The binder covers a largely helical patch on an antibiotic biosynthesis monooxygenase from Nitrososphaera. One helix presents both charged and nonpolar side chains, and the loops beside it add acidic ones. The binder is an antibody Fv, made of the variable domains of a heavy chain (HC) and a light chain (LC). All structures and effects described here come from modelling, and none has been checked by experiment.

Target: MALADQLVEKRALLEGMVFVAIADIELKKGKEEEFKKWFLQSNRVLARQDGFIARKLLKSPNGSQHRIMVIMESKEAFAKMHTTSEHAKLHTEALAFMARPPKISAYDSVS

Starting design: VH: EVKLEESGGGLVQPGGSMKLSCVASGFDFDYYPMNWVRQSPEKGLDWVAEIWSKVLNYVTHYAESVKGRFTISRDDSKNSVYLQMNNLRPEDTGIYYCTPDATDPSYWGQGTLVTVSA VL: DVVMTQTPLSLPVSLGDQASISCRSSQSLLHRNGNNDLHWFLQKPGQSPKLLIYKASNRASGVPERFSGSGSGTDFTLKISRVEAEDLGVYFCSQSYKSPRTFGGGTKLEIK

Folding the sequences together gives this model.
């Protein structure tokens, strides 16, 4: 077993509690493909943030509803991410794709 | 350039009340959790209260020593955070700083002196 | 709350000496990406605290190279390779990993 595989396995076993934020978003007509491309690029920037775990763009299988799921190590990490200039720039860019401001709900993991 | 300007301190008798203000500039205030931290010769730097951003519903937390007596609040439209202090005690004496909670370095203003003395 | 324990409380030195200050936290300050939310400040008499080192090892703008920070997880060290008169004052460590932000008790760097 390579050292890298051992480190990944240890990280998985040590996974602690997480904080999850879900943003309900409504994209402007005709902007879905451009937003998806932008979203993938934006993830590379946000992945450098302290406490970042994962961020996914979700779409309802039966409709046009989109959601952004953000997984962070903690509520504190999520709050601090919003204080960075990188996030502020990406937030402004994201709003240009949206018909209205996103609605955010947040959850602590219980397991 | 980040600036933090605390005000409202002064001399007050035990049992009195006082309201501190802090005006911030040079950053997107709405997204920052804000803190009051005080400093005294006897206790050093001593966290007092925090108020979280709008995204996290302005959740507040207080040090046990001030719970029930102090209230932190913010007005994002004025880039301001406040500390209402009631039933003041001599041990509340110190220099009070407001400071944002940030991924990058903390910023500090000059502070405002609160003296609680009979 | 995360408890920050700083030693020594007083550090008498001669100019030109090396100085070393220890800070320990009651829980890990380490993120999955390898960064630590541990910071070092210097407070000179009559002034507010000023940042020296952020995220354990990064010098803030304008901080001389004689200052260095190291450590990870729960154990952190600030070193000054050659103490100068302007370095005198009280040094604090602080964590920003978990609310509330908490501080070490301080280390007074003073001339023998």

Numbering runs sequentially along each chain, not by an antibody scheme. Binder residues carry HC or LC, and unprefixed residues belong to the target. Each variant is compared with the baseline, the best design so far.

LC S99G is predicted to be very harmful, leaving no reliable binding pose. The serine, in CDR-L3, rests against E76 and makes a backbone hydrogen bond to it. Glycine keeps the backbone atoms, so lost packing or added loop flexibility may be responsible.

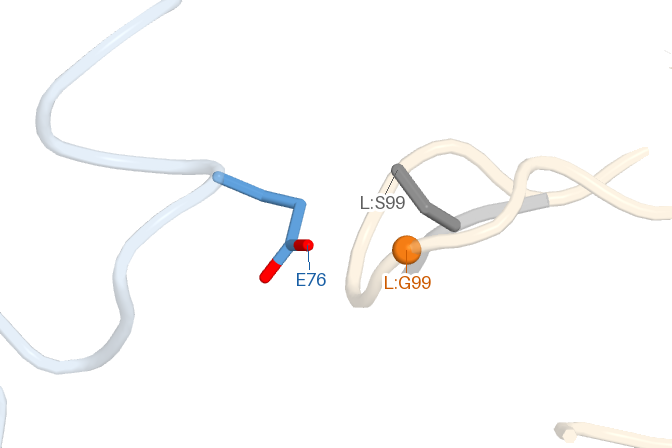
LC S99G beside E76, with the old side chain in gray, the new one in orange and target residues in blue. In every panel, a dashed line is a polar contact in that particular model; the text goes by what most predictions agree on, which may be fewer bonds.

LC R32W + S96Q + K98R gives a large predicted loss, and the model cannot place the binder with confidence. LC R32 forms a salt bridge with E73, which tryptophan cannot do, and LC S96 hydrogen-bonds to K80, while LC K98 only grazes E76. The blame cannot be divided among the three.

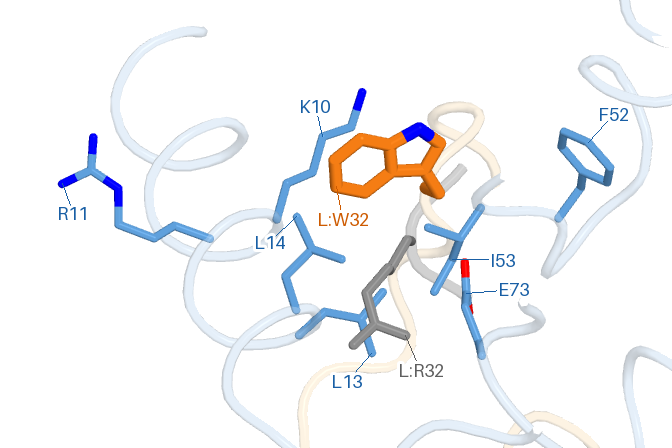
LC R32W near L13, I53 and E73.

HC Y31G + LC S96G + LC Y97K is predicted to be strongly harmful, with an uncertain pose. The variant removes a ring lying against H82 and a serine bonded to K80, and puts a charge at a marginal contact. Two new glycines might also loosen the loops.

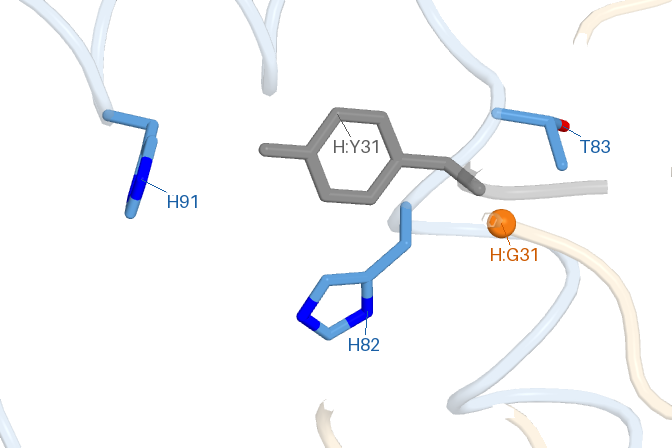
HC Y31G near H82, T83 and H91.

HC Y32H is predicted to be harmless but no improvement, so the baseline stays. The smaller ring in CDR-H1 still packs against T83 but lacks the tyrosine's hydrogen bond to that residue's backbone, suggesting the bond is dispensable.

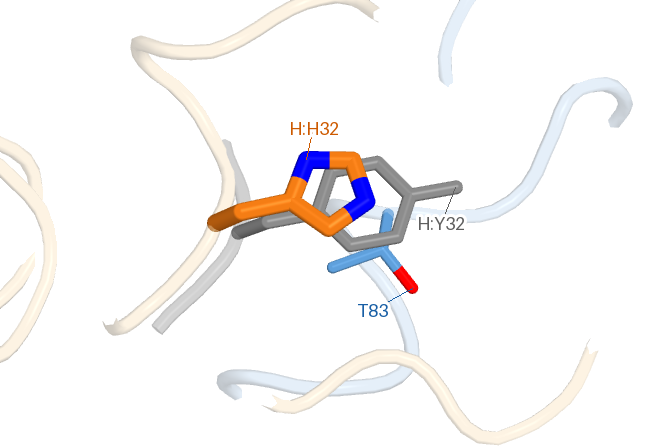
HC Y32H beside T83.

For LC S99K, the prediction is a large loss. Lysine might seem a natural partner for E76, yet no dependable pose emerges. Its long side chain may fit poorly where serine sits close against the target.

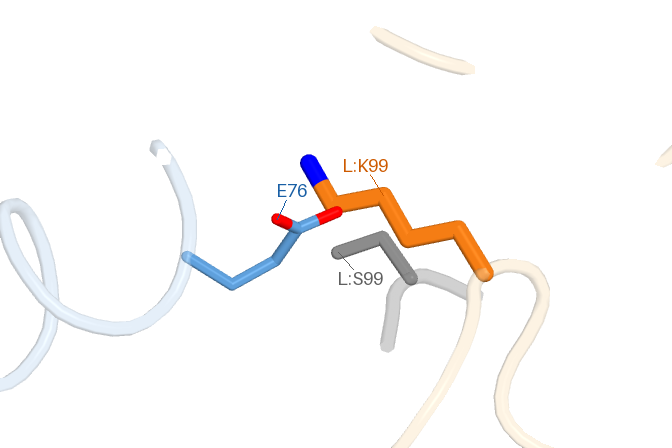
LC S99K beside E76, with the variant overlaid on the baseline pose.

HC Y31W + LC S96Y + LC Y97H also comes out as very harmful in the prediction. Larger rings replace the side chains touching H82 and K80, and histidine takes over a slight contact. Crowding is plausible, but there is no trustworthy pose to confirm it.

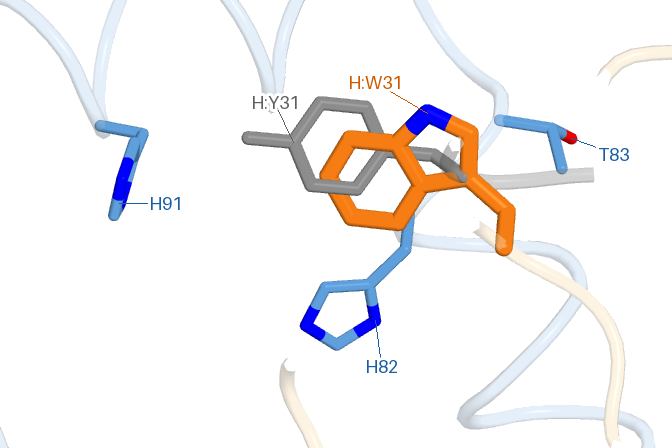
HC Y31W near H82, T83 and H91.

HC D101R + HC A102S + LC K98R brings a large predicted gain and becomes the baseline. Both original CDR-H3 residues only brush K80 and T83. Now HC R101 packs against E76, HC S102 has no consistent contact, and LC R98 grazes E76 as the lysine did. Elsewhere, HC L56 reaches F19, while LC S96 loses its hydrogen bonds to K80. Replacing a negative charge with a positive one near E76 is an attractive explanation, though that mutation is not isolated.

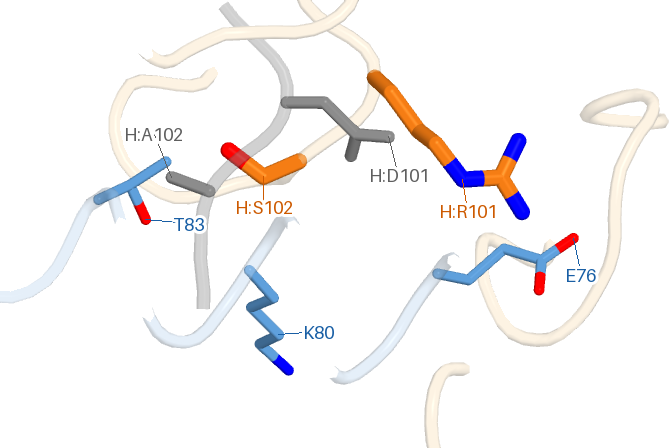
HC D101R + A102S with E76, K80 and T83.

LC N35S + Y97F + R98H is predicted to be very harmful, and the pose becomes unreliable. LC N35 packs against D50 and hydrogen-bonds to it, whereas the other two barely meet the target. A serine too short to reach D50 is one possible cause.

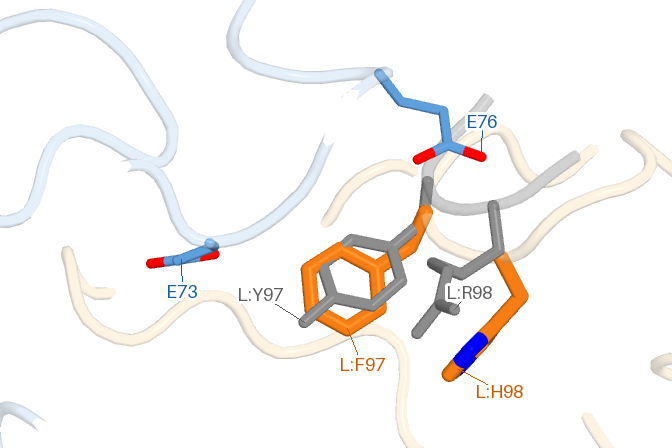
LC Y97F + R98H near E73 and E76, overlaid on the baseline pose.

A large predicted loss follows HC Y32R + HC L56I + LC N33L, again without a credible pose. Arginine replaces the ring on T83, and isoleucine reshapes a side chain nestled against F19, F78 and A79. The new leucine cannot make the hydrogen bonds of LC N33 to D50 and the R48 backbone. Any of these could matter.

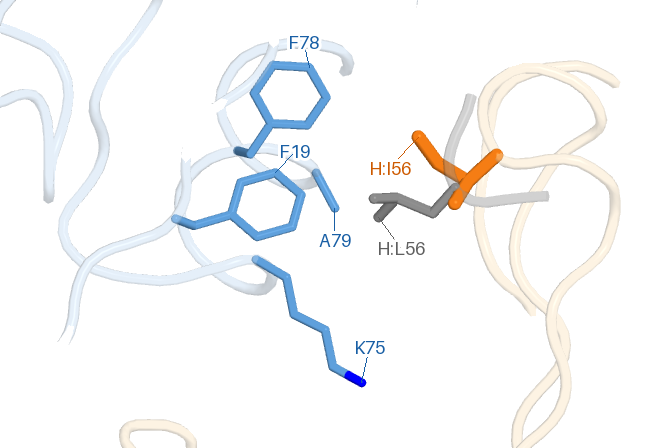
HC L56I among F19, K75, F78 and A79, overlaid on the baseline pose.

LC H31F is predicted to be helpful and joins the baseline. Phenylalanine keeps the histidine's packing on D50, G51 and E73 but gives up its hydrogen bond to E73. The LC R32 salt bridge also goes, while HC V55 gains contact with I104. Glycine exposes a flat stretch of backbone, so this CDR-L1 site may value a broad nonpolar ring above a polar bond.

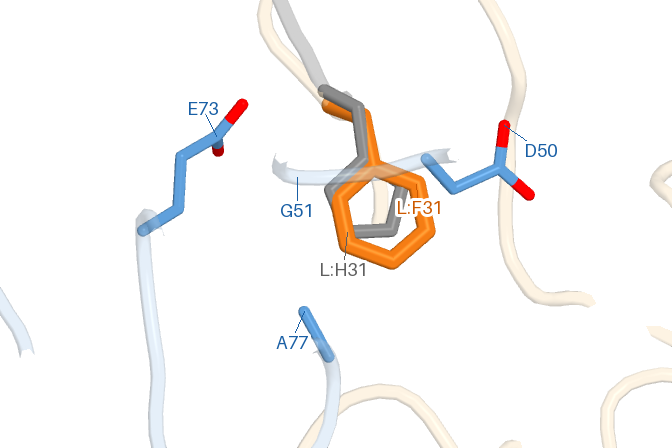
LC H31F with D50, G51, E73 and A77.

HC T103V + LC F31R + LC N33R is a heavy predicted loss, with no convincing pose. Valine replaces a threonine touching T83 and T84, and two arginines displace the ring over G51 and an asparagine bonded to D50. Opposite charge near an acidic loop apparently does not guarantee a fit.

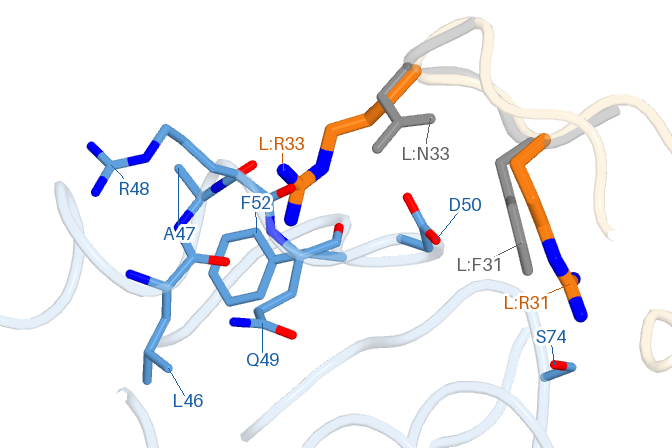
LC F31R + N33R near R48, Q49, D50 and S74, overlaid on the baseline pose.

HC P105E + LC Y97K + LC S99G is predicted to be neutral and is not kept. HC E105 forms a salt bridge with K80, where proline had no steady contact, and LC K97 forms one with E73. LC G99 retains the backbone bond to E76 but loses the packing, and HC T103 shifts from T83 and T84 to K80. Gains and losses may cancel. The effect of LC S99G evidently depends on the surrounding sequence.

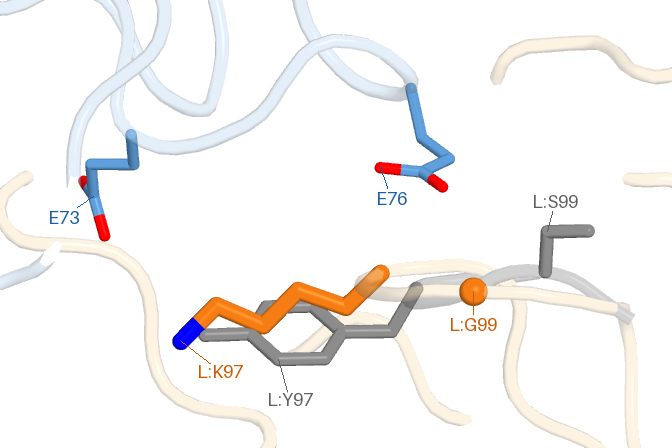
LC Y97K + S99G with E73 and E76.

The prediction for HC Y31K is harmless, with no gain to keep. Lysine only skims A79, H82 and T83, so the tyrosine's packing on H82 seems to contribute little in this baseline.

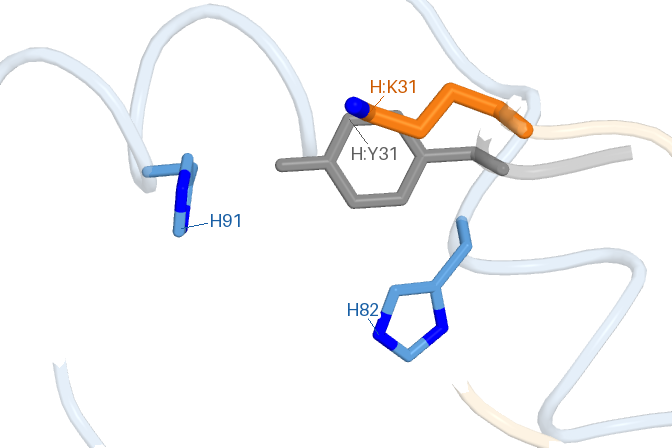
HC Y31K near H82 and H91.

HC W52L produces a predicted loss. The CDR-H2 tryptophan spans K75, E76 and A79, whereas leucine holds no steady contact. A broad ring probably reaches across this helix face in a way the smaller side chain cannot.

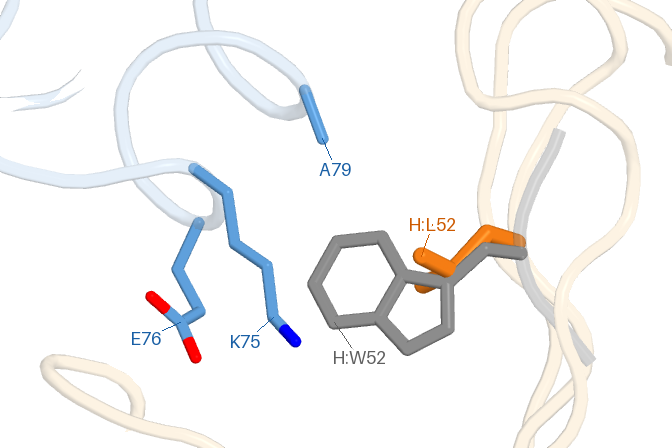
HC W52L facing K75, E76 and A79.

HC P105E + LC L30Q + LC S96G is predicted to be helpful and becomes the baseline. HC E105 again pairs with K80, and LC G96 bonds to that lysine through its backbone in place of the serine's hydrogen bond. LC Q30, like the leucine before it, makes no lasting contact. Glycine may leave room for K80 to settle beside the new acid, but no mutation here is tested alone.

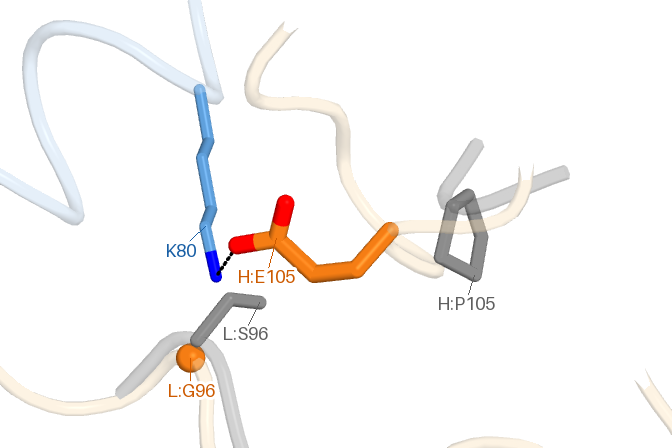
LC S96G + HC P105E around K80.

HC Y31K + LC Y97K + LC S99G is predicted to be harmful and is dropped. HC K31 gives up the packing on H82. LC K97 makes a backbone bond with S74 but no salt bridge this time, and LC G99 keeps only its backbone bond to E76. Changes tolerated earlier may cost more when combined in this baseline.

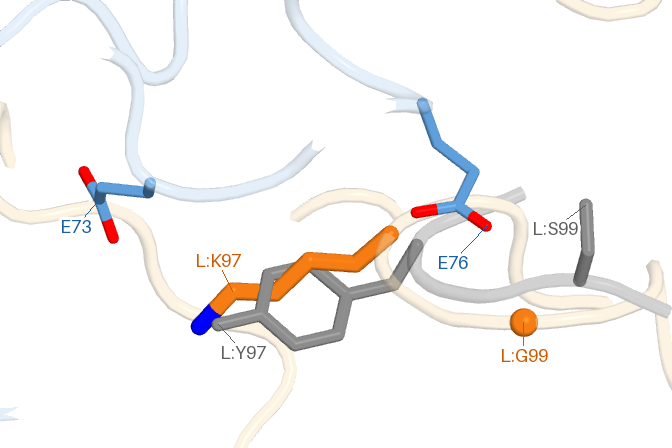
LC Y97K + S99G near E73 and E76.

The best design carries HC D101R + A102S + P105E and LC L30Q + H31F + S96G + K98R. It is a large predicted gain over the start, with a confidently modelled interface.

Final design: VH: EVKLEESGGGLVQPGGSMKLSCVASGFDFDYYPMNWVRQSPEKGLDWVAEIWSKVLNYVTHYAESVKGRFTISRDDSKNSVYLQMNNLRPEDTGIYYCTPRSTDESYWGQGTLVTVSA VL: DVVMTQTPLSLPVSLGDQASISCRSSQSLQFRNGNNDLHWFLQKPGQSPKLLIYKASNRASGVPERFSGSGSGTDFTLKISRVEAEDLGVYFCSQGYRSPRTFGGGTKLEIK

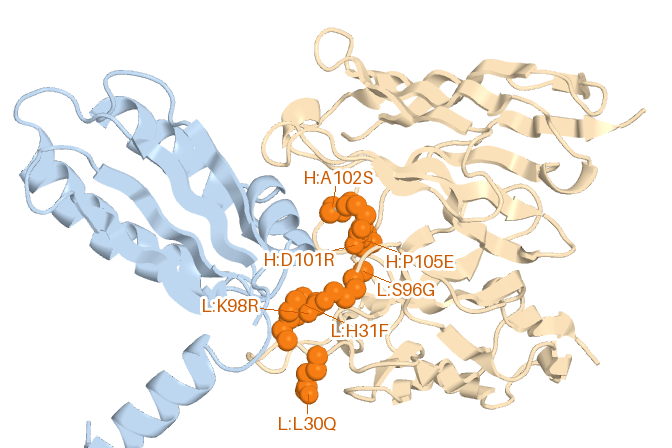
The final complex, with the target in pale blue, the binder in pale orange and the changed side chains as orange spheres.

The predictions favor a large aromatic at HC W52 across K75, E76 and A79, with nonpolar HC V55 and HC L56 covering F78 and its neighbors. They favor a nonpolar ring at LC F31 over G51, and hydrogen-bonding or positive groups around D50, supplied by LC N33, LC N35 and LC K55. K80 is best met by acids at HC E105 and LC D37 and by the backbone of LC G96. HC R101 and LC R32 belong to the favored design too, though neither is tested alone.

HC Y31 and HC Y32 each tolerate some change. The predictions argue against shrinking HC W52 to leucine and against replacing LC S99, the small polar partner of E76, with lysine or, in most settings, glycine. Less certainly, they discourage bulk at LC position 96 and disturbing the asparagines that hold D50.